Biochemist: The target is a RanBP2-type domain-containing protein from Paramecium.

Target sequence: MLFNIVASDSEKLYEKENPTYDEIIRFIKDQMNIVSPLLTYIDDDGKSYYVNCTNDINEIRKKLSIIKKVNLYIALQSWTCAFCTYEENTEEKCEVCGQKKK

Starting nanobody: QWQLVESGGGLVQAGGSLRLSCTASGFTISYWNNGWYRQTAGNEREWVAFISTSGTTYYADSVKGRFTISRDNAKNTVYLQMNSLKPEDTAVYYCAAKNSRVAIGGGALTYWGQGTPVTVSS

Here is the predicted structure of the unmutated complex.
Amino acid sequence: MLFNIVASDSEKLYEKENPTYDEIIRFIKDQMNIVSPLLTYIDDDGKSYYVNCTNDINEIRKKLSIIKKVNLYIALQSWTCAFCTYEENTEEKCEVCGQKKK
Amino acid sequence: QWQLVESGGGLVQAGGSLRLSCTASGFTISYWNNGWYRQTAGNEREWVAFISTSGTTYYADSVKGRFTISRDNAKNTVYLQMNSLKPEDTAVYYCAAKNSRVAIGGGALTYWGQGTPVTVSS
């Protein structure tokens, strides 16, 4: 499988036949200096899935009818705005009201 | 190929109304947070309205009470109903789809439309 592992400011290619989750997590630690990443896959219809174990990786493999590059995204920690209560913020300022993260 | 296409912009008299549409192709728009933004020449893009994946709506103070964002999942389309339009609403309006779980380049993964111009004459 060929994964493009995408962080907020970088991306790295990882290729291995039948990789395990732990092998991918180790690659991310060693090559990207990110510990305990939360991985997300976005399918062809735009739906997001967490990738937390080798079975999740195998389910992605089953969906591929041909060899192609698959993006694995390292998710940002979300935060809740104290002013407007929007709970899915990932930037310095609230996406809705513009107030800074406390 | 994933696309967002805006439509419904144009020239309108002050006090008038327009409805903007943003139709997604290649992906399901309701899996994403959706927003409308606007931009005038020489300025940064300004947030206008936002609808979350759960359907909760948010508005900038400058448009609250005049604009309404909505989503029709069967048509894969987000709308912005703009009422009581003012010359200050003149801008290019952009539709966006934002993923709350994914970051690229220091922010939420975002897809943008090409924009639709709105001119409000006095």
């Amino acid at each position: 499988m060929l994964f493009n592992i995408v962080a907020s400011d970088s991306e790295k290619l990882y290729e291995k036949e039948n990789p395990t989750y732990d092998e991918i997590i180790r690659f991310i630690k060693d090559q990207m200096n990110i510990v305990s990443p939360l991985l997300t896959y976005i399918d062809d219809d735009g739906k997001s899935y967490y990738v937390n174990c080798t079975n999740d990786i195998n389910e992605i493999r089953k969906k591929l009818s041909i060899i192609k590059k698959v993006n694995l995204y390292i998710a940002l920690q979300s935060w809740t705005c104290a002013f407007c209560t929007y709970e899915e913020n990932t930037e310095e300022k609230c996406e809705v009201c513009g107030q800074k993260k406390k | 190929q994933w696309q967002l296409v805006e439509s419904g912009g144009g020239l309108v008299q002050a006090g008038g109304s327009l409805r903007l549409s943003c139709t997604a192709s290649g992906f399901t728009i309701s899996y994403w947070n959706n927003g409308w933004y606007r931009q005038t020449a020489g300025n940064e893009r300004e947030w206008v309205a936002f609808i979350s994946t759960s359907g909760t709506t948010y508005y900038a103070d400058s448009v609250k009470g005049r604009f309404t964002i909505s989503r029709d999942n069967a048509k894969n389309t987000v709308y912005l109903q703009m009422n009581s339009l003012k010359p200050e609403d003149t801008a290019v309006y952009y539709c966006a789809a934002k993923n709350s779980r994914v970051a690229i380049g220091g922010g939420a993964l975002t897809y943008w439309g090409q924009g639709t111009p709105v001119t409000v004459s006095s």

All effects on binding are estimated from modeled structures, and none has been tested experimentally.

Numbering each chain sequentially, what do G107R and A108G in the nanobody's CDR3 do?

Structural biologist: Predicted binding is about the same, so the starting design remains our template, the best so far. R107 packs against the target's E91 and hydrogen-bonds to it through the backbone, where glycine only grazed it. Position 108 stays marginal.

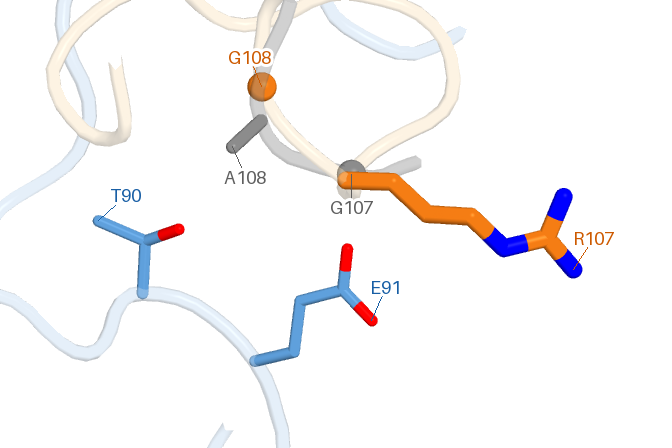
G107R and A108G near target T90 and E91, with old side chains gray, new ones orange and target residues blue. Throughout, dashed lines are the polar contacts of just the one model drawn; the description keeps to bonds found in a majority of the models.

Biochemist: What about S100R, in the same loop?

Structural biologist: The calculation is indifferent, and serine stays. Its hydrogen bond and packing with the target's E88 become a salt bridge, apparently an even trade.

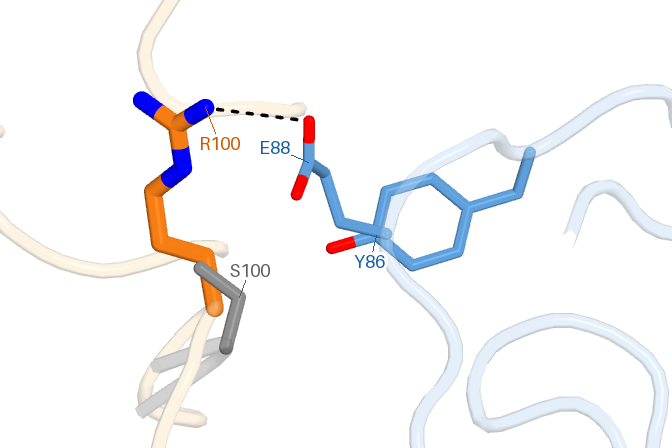
S100R with target Y86 and E88.

Biochemist: And N99L together with A103R, also in CDR3?

Structural biologist: The pair is predicted to bind better and becomes the template. Position 99 trades a hydrogen bond to the target's S48 for nonpolar packing against I42. R103 keeps alanine's contact with target L76 and adds a salt bridge to E91. Nearby, binder S100 gains a hydrogen bond to target E95, and binder R101 a backbone bond to L76. Either mutation, or both, could be responsible.

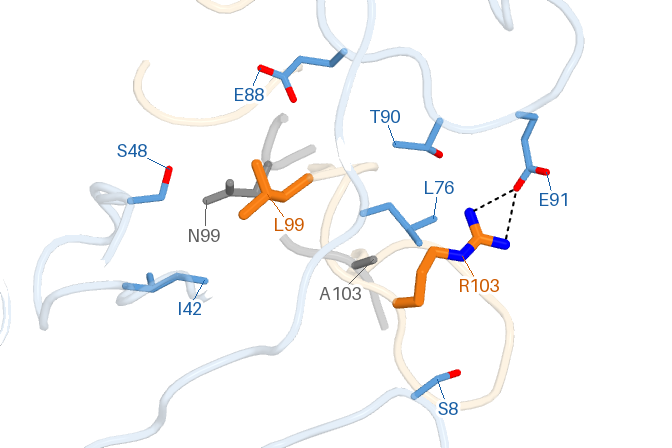
N99L and A103R with target residues including I42, S48, L76 and E91.

Biochemist: How does F27H in CDR1 fare?

Structural biologist: It is disfavored by the calculation and dropped. Both rings only skim the target's D45 and G46, so the contacts don't explain the loss. Phenylalanine may help support the loop itself.

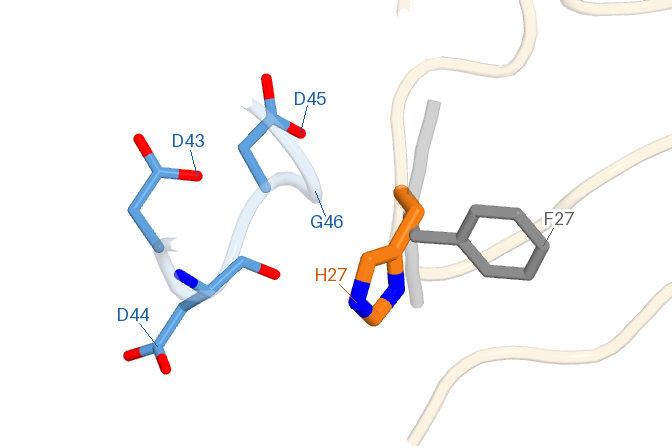
F27H beside target D43 through G46.

Biochemist: Back in CDR3, what does R101L do?

Structural biologist: Predicted binding is weaker, so arginine stays. It hydrogen-bonds to the target's S48 and Y50, lies against Y50 and forms a salt bridge with E88. Leucine keeps the backbone bond to target L76 and rests on S78, but cannot supply those polar side-chain contacts. A new hydrogen bond from binder N33 to E88 apparently doesn't compensate.

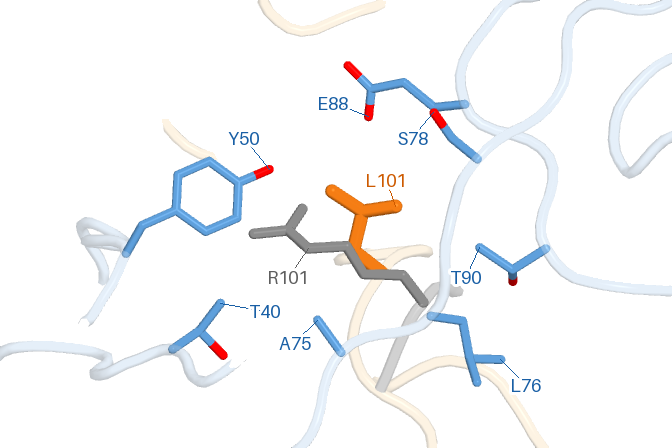
R101L with target residues including Y50, L76, S78 and E88.

Biochemist: Suppose Y31E in CDR1 is combined with R101I?

Structural biologist: That is a far poorer predicted binder, and the template stands. The model cannot place it reliably, so its contacts are unknown. The pair removes arginine's polar group and a tyrosine ring that lies along the target's D45, G46 and K47. Glutamate might also repel D45, but the two mutations' effects can't be separated.

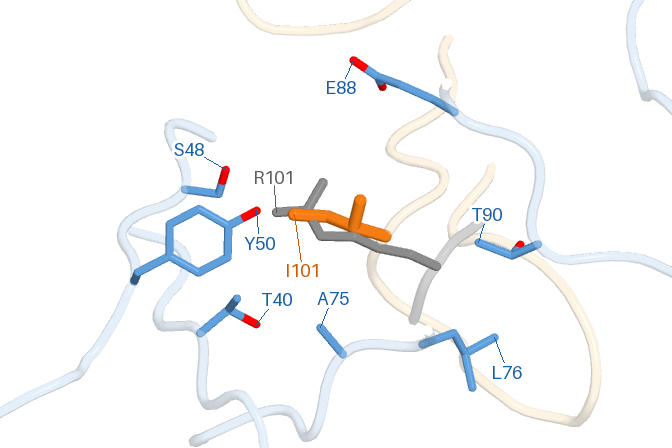
R101I with target residues including S48, Y50, L76 and E88.

Biochemist: What about R101N with R103A?

Structural biologist: This pair is predicted to bind worse, and both arginines stay. N101 is polar but short, hardly reaching the target's S48 and Y50. A103 sits against target A75 and L76 without the E91 salt bridge, and binder S100 loses its bond to E95. Reach and positive charge may both matter.

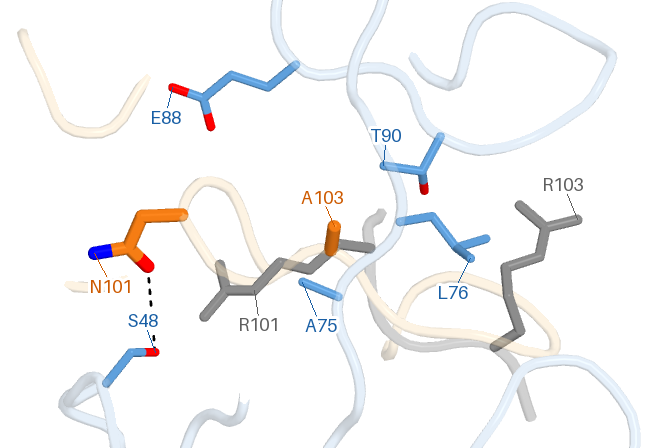
R101N and R103A near target S48, A75, L76 and E88, with the old binder overlaid on the new pose.

Biochemist: And R103Y with G105S, further along CDR3?

Structural biologist: Together they are predicted to be harmful, so neither is kept. Tyrosine contacts the target's S8 and L76 but gives up the E91 salt bridge, and binder R101 stops packing against Y50. S105 preserves glycine's backbone bond to target S8. That points toward position 103, though this round doesn't isolate it.

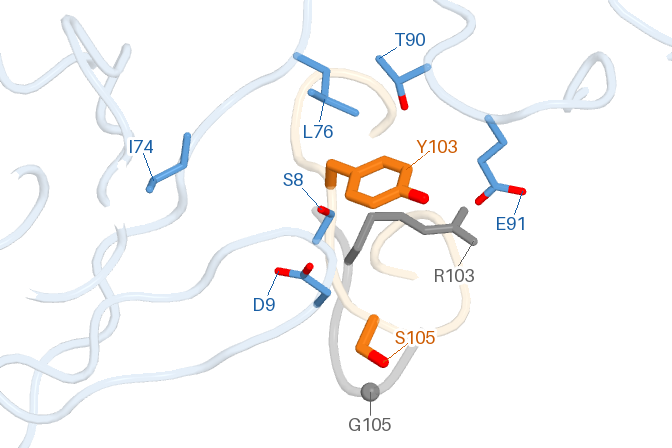
R103Y and G105S with target residues including S8, L76 and E91.

Biochemist: What happens with G107K alone?

Structural biologist: It is favored by the calculation and joins the template. The contacts don't say why: neither residue engages the target steadily, and hydrogen bonds from binder N33 to target Y86 and binder S100 to target T90 disappear. General attraction to the acidic surface, or a less flexible loop, is only a guess, especially as arginine here brought no gain alongside A108G.

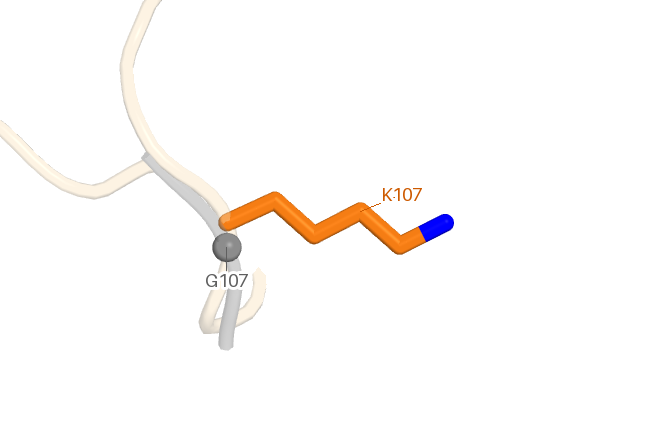
G107K, with no target residue near enough to draw.

Biochemist: With K107 in place, what does G105R do?

Structural biologist: Predicted binding hardly moves, so glycine stays. Either residue bonds to the target's S8 backbone to backbone, which needs no side chain. Elsewhere, binder S100 and G106 gain backbone bonds, while binder W32 loses contact with target I42.

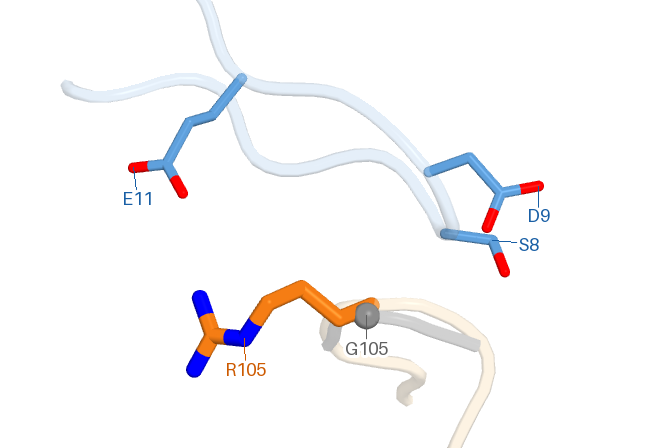
G105R with target S8, D9 and E11.

Biochemist: How about V102I, in the middle of CDR3?

Structural biologist: It is predicted to be harmless but no help, and isn't kept. Valine meets the target's Y73, and isoleucine also reaches T40 and I42. However, binder W32 and L99 both lose their packing against I42, which may cancel the gain.

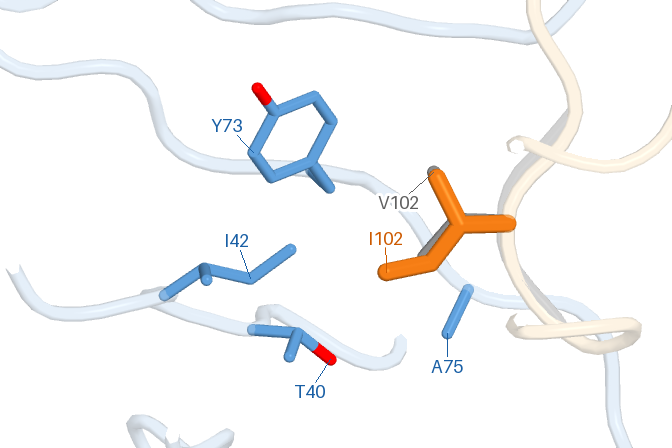
V102I with target T40, I42, Y73 and A75.

Biochemist: And I104L, two residues along?

Structural biologist: The calculation has no real preference, so isoleucine remains. Leucine gives up packing against the target's Y73 and just brushes V6 and E11. Binder G105 and G106 lose their bonds to target S8, while binder S100 and R101 gain hydrogen bonds, perhaps balancing things.

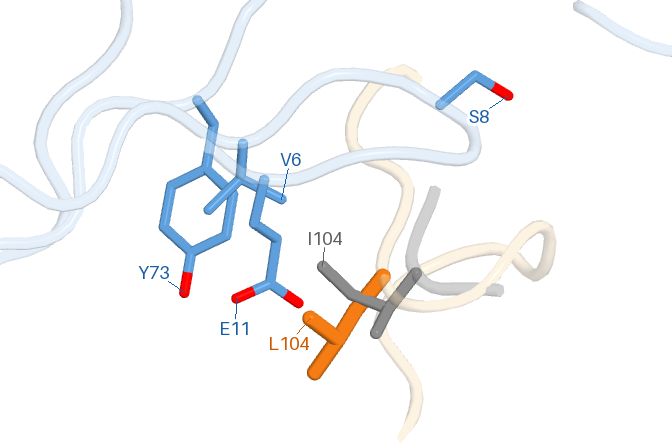
I104L with target V6, S8, E11 and Y73.

Biochemist: What does V102L give?

Structural biologist: Predicted binding is stronger, making this the new template. Leucine extends valine's contact with the target's Y73 to T40, I42 and A75. Binder L99 loses I42, but W32 keeps it, and binder I104 shifts from target Y73 to V6. Since the equally large isoleucine brought no gain, shape probably matters: leucine branches farther from the backbone and may fit this largely nonpolar patch better.

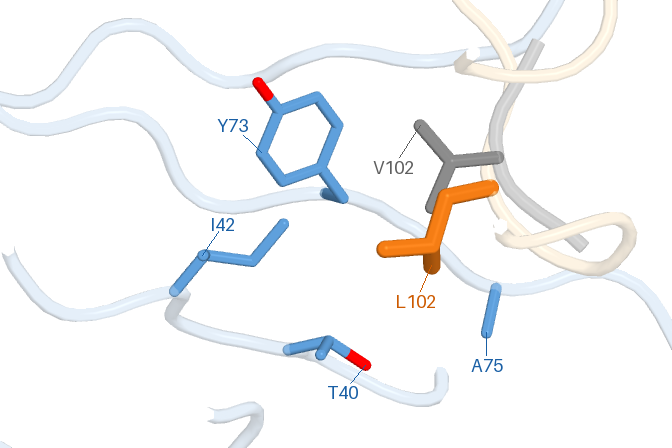
V102L with target T40, I42, Y73 and A75.

Biochemist: How does G105R fare on this template?

Structural biologist: Again it is predicted to bind about equally well, and is left out. Glycine now only grazes the target's S8. Arginine restores the backbone bond and adds a salt bridge to target E11, but an exposed charge pair may barely repay the cost of displacing water.

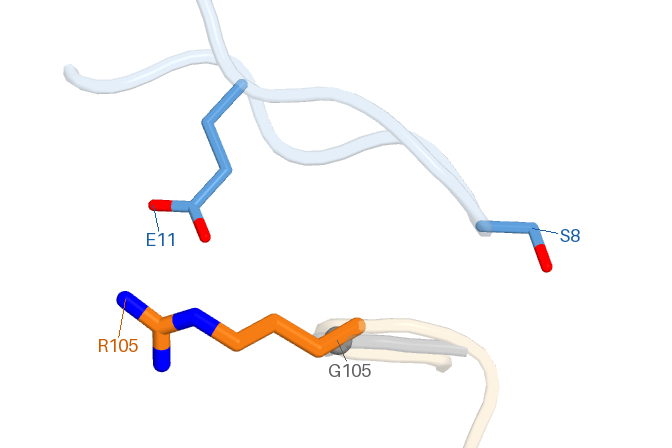
G105R with target S8 and E11.

Biochemist: What about L102W?

Structural biologist: It is a poorer predicted binder, so leucine stays. Tryptophan covers the same target patch, reaches S48 and hydrogen-bonds to T40. Yet binder W32, I104 and L109 lose their packing against target I42, V6 and Y73, respectively. The bulky ring seems to unseat its neighbors, outweighing new contacts by binder W2 and F27.

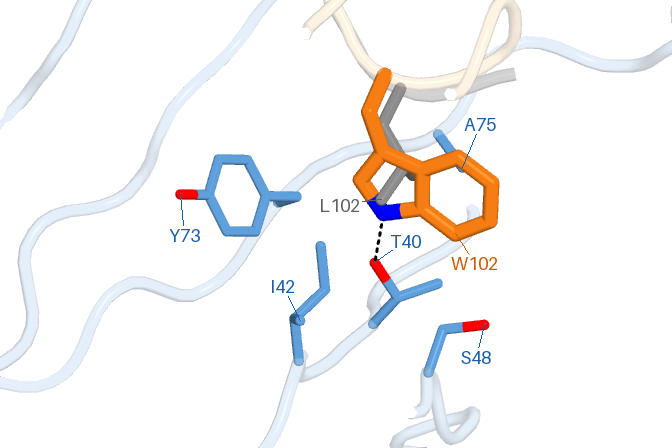
L102W with target T40, I42, S48, Y73 and A75.

Biochemist: And I104V?

Structural biologist: Predicted binding is essentially unchanged, and the template holds. The shorter valine loses the packing against target V6 and makes only glancing contacts, suggesting that this packing contributes little.

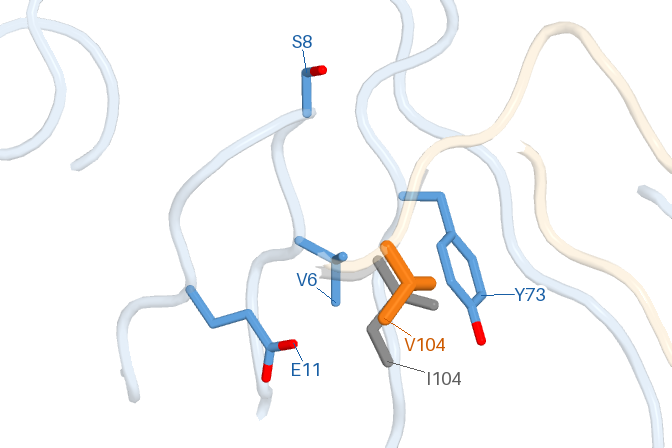
I104V with target V6, S8, E11 and Y73.

Biochemist: Returning to CDR1, what does Y31V do?

Structural biologist: It is predicted to be harmful, and tyrosine stays. The ring spans the target's D45, G46 and K47, whereas valine reaches only K47. Binder T28 also loses a hydrogen bond to D45, so the broad ring probably helps seat CDR1 against this turn.

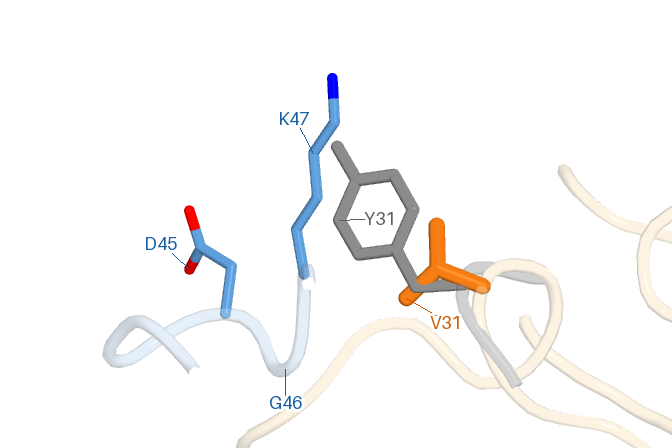
Y31V with target D45, G46 and K47.

Biochemist: What does G105E do in CDR3?

Structural biologist: It is neutral in the calculation and isn't adopted. Glutamate makes the backbone bond to target S8 that glycine lacks in this template. Negative charge here seems to matter as little as positive.

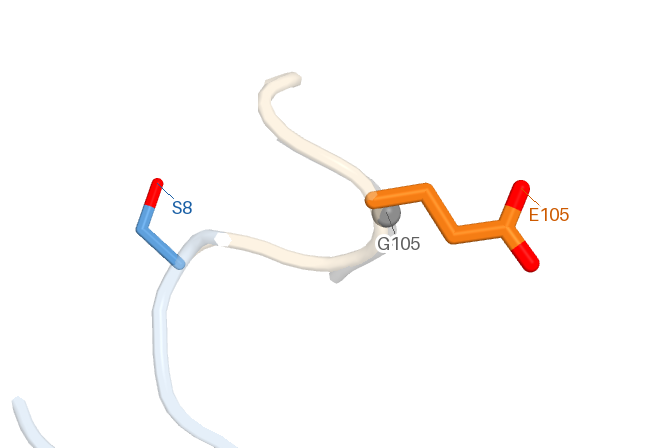
G105E with target S8.

Biochemist: And G105Q?

Structural biologist: Predicted binding stays level, and glycine remains. Uncharged glutamine turns the same light touch on target S8 into a backbone bond, again without evident benefit.

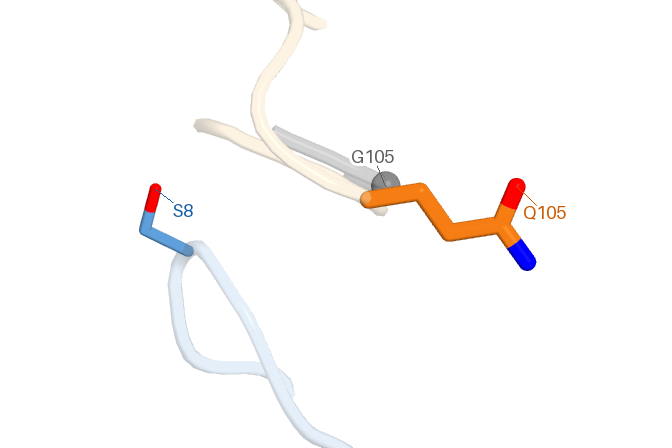
G105Q with target S8.

Biochemist: Which design comes out best overall?

Structural biologist: The one carrying N99L, V102L, A103R and G107K. It is predicted to bind far better than the start, with moderate confidence in the modeled interface.

Final nanobody: QWQLVESGGGLVQAGGSLRLSCTASGFTISYWNNGWYRQTAGNEREWVAFISTSGTTYYADSVKGRFTISRDNAKNTVYLQMNSLKPEDTAVYYCAAKLSRLRIGGKALTYWGQGTPVTVSS

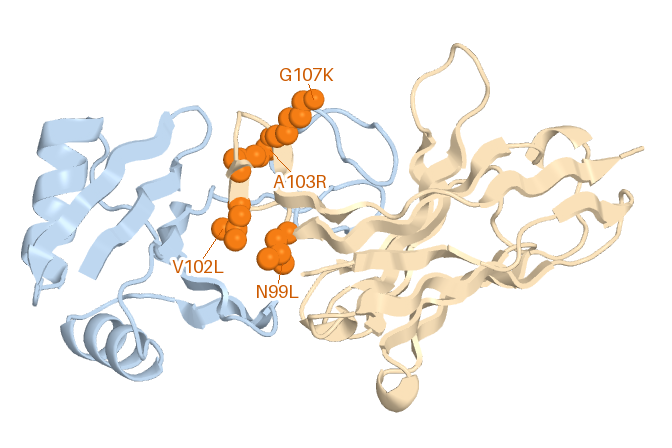
The final complex, with the target pale blue, the binder pale orange and side chains that differ from the start as orange spheres.

Biochemist: So what does this target want from a binder?

Structural biologist: The predictions favor a CDR3 that combines fitted nonpolar packing with long, positive side chains. At binder position 102, leucine suits the target's T40, I42, Y73 and A75 better than valine or tryptophan, and gives a gain that isoleucine doesn't. Arginine is preferred at 101, where it finally hydrogen-bonds to target Y50 and the L76 backbone. It also appears preferred at 103, reaching target E91, although that position never changes alone. Lysine at 107 is favored for unclear reasons, and L99's own contribution is unresolved.

In CDR1, the predictions favor tyrosine at 31 against the target's D45 to K47 turn, and phenylalanine over histidine at 27. Binder W2, T28 and W32 also hold that turn, binder W47, F50 and Y58 gather on target V96, and binder K98 pairs with target E95, but no round tests these.

The changes to avoid, by these calculations, are shorter uncharged replacements for the arginines, loss of the ring at 31 and excess bulk at 102. Binder positions 104 and 105 tolerate every single mutation tried without gaining from any, so an added contact is best judged together with what happens to its neighbors.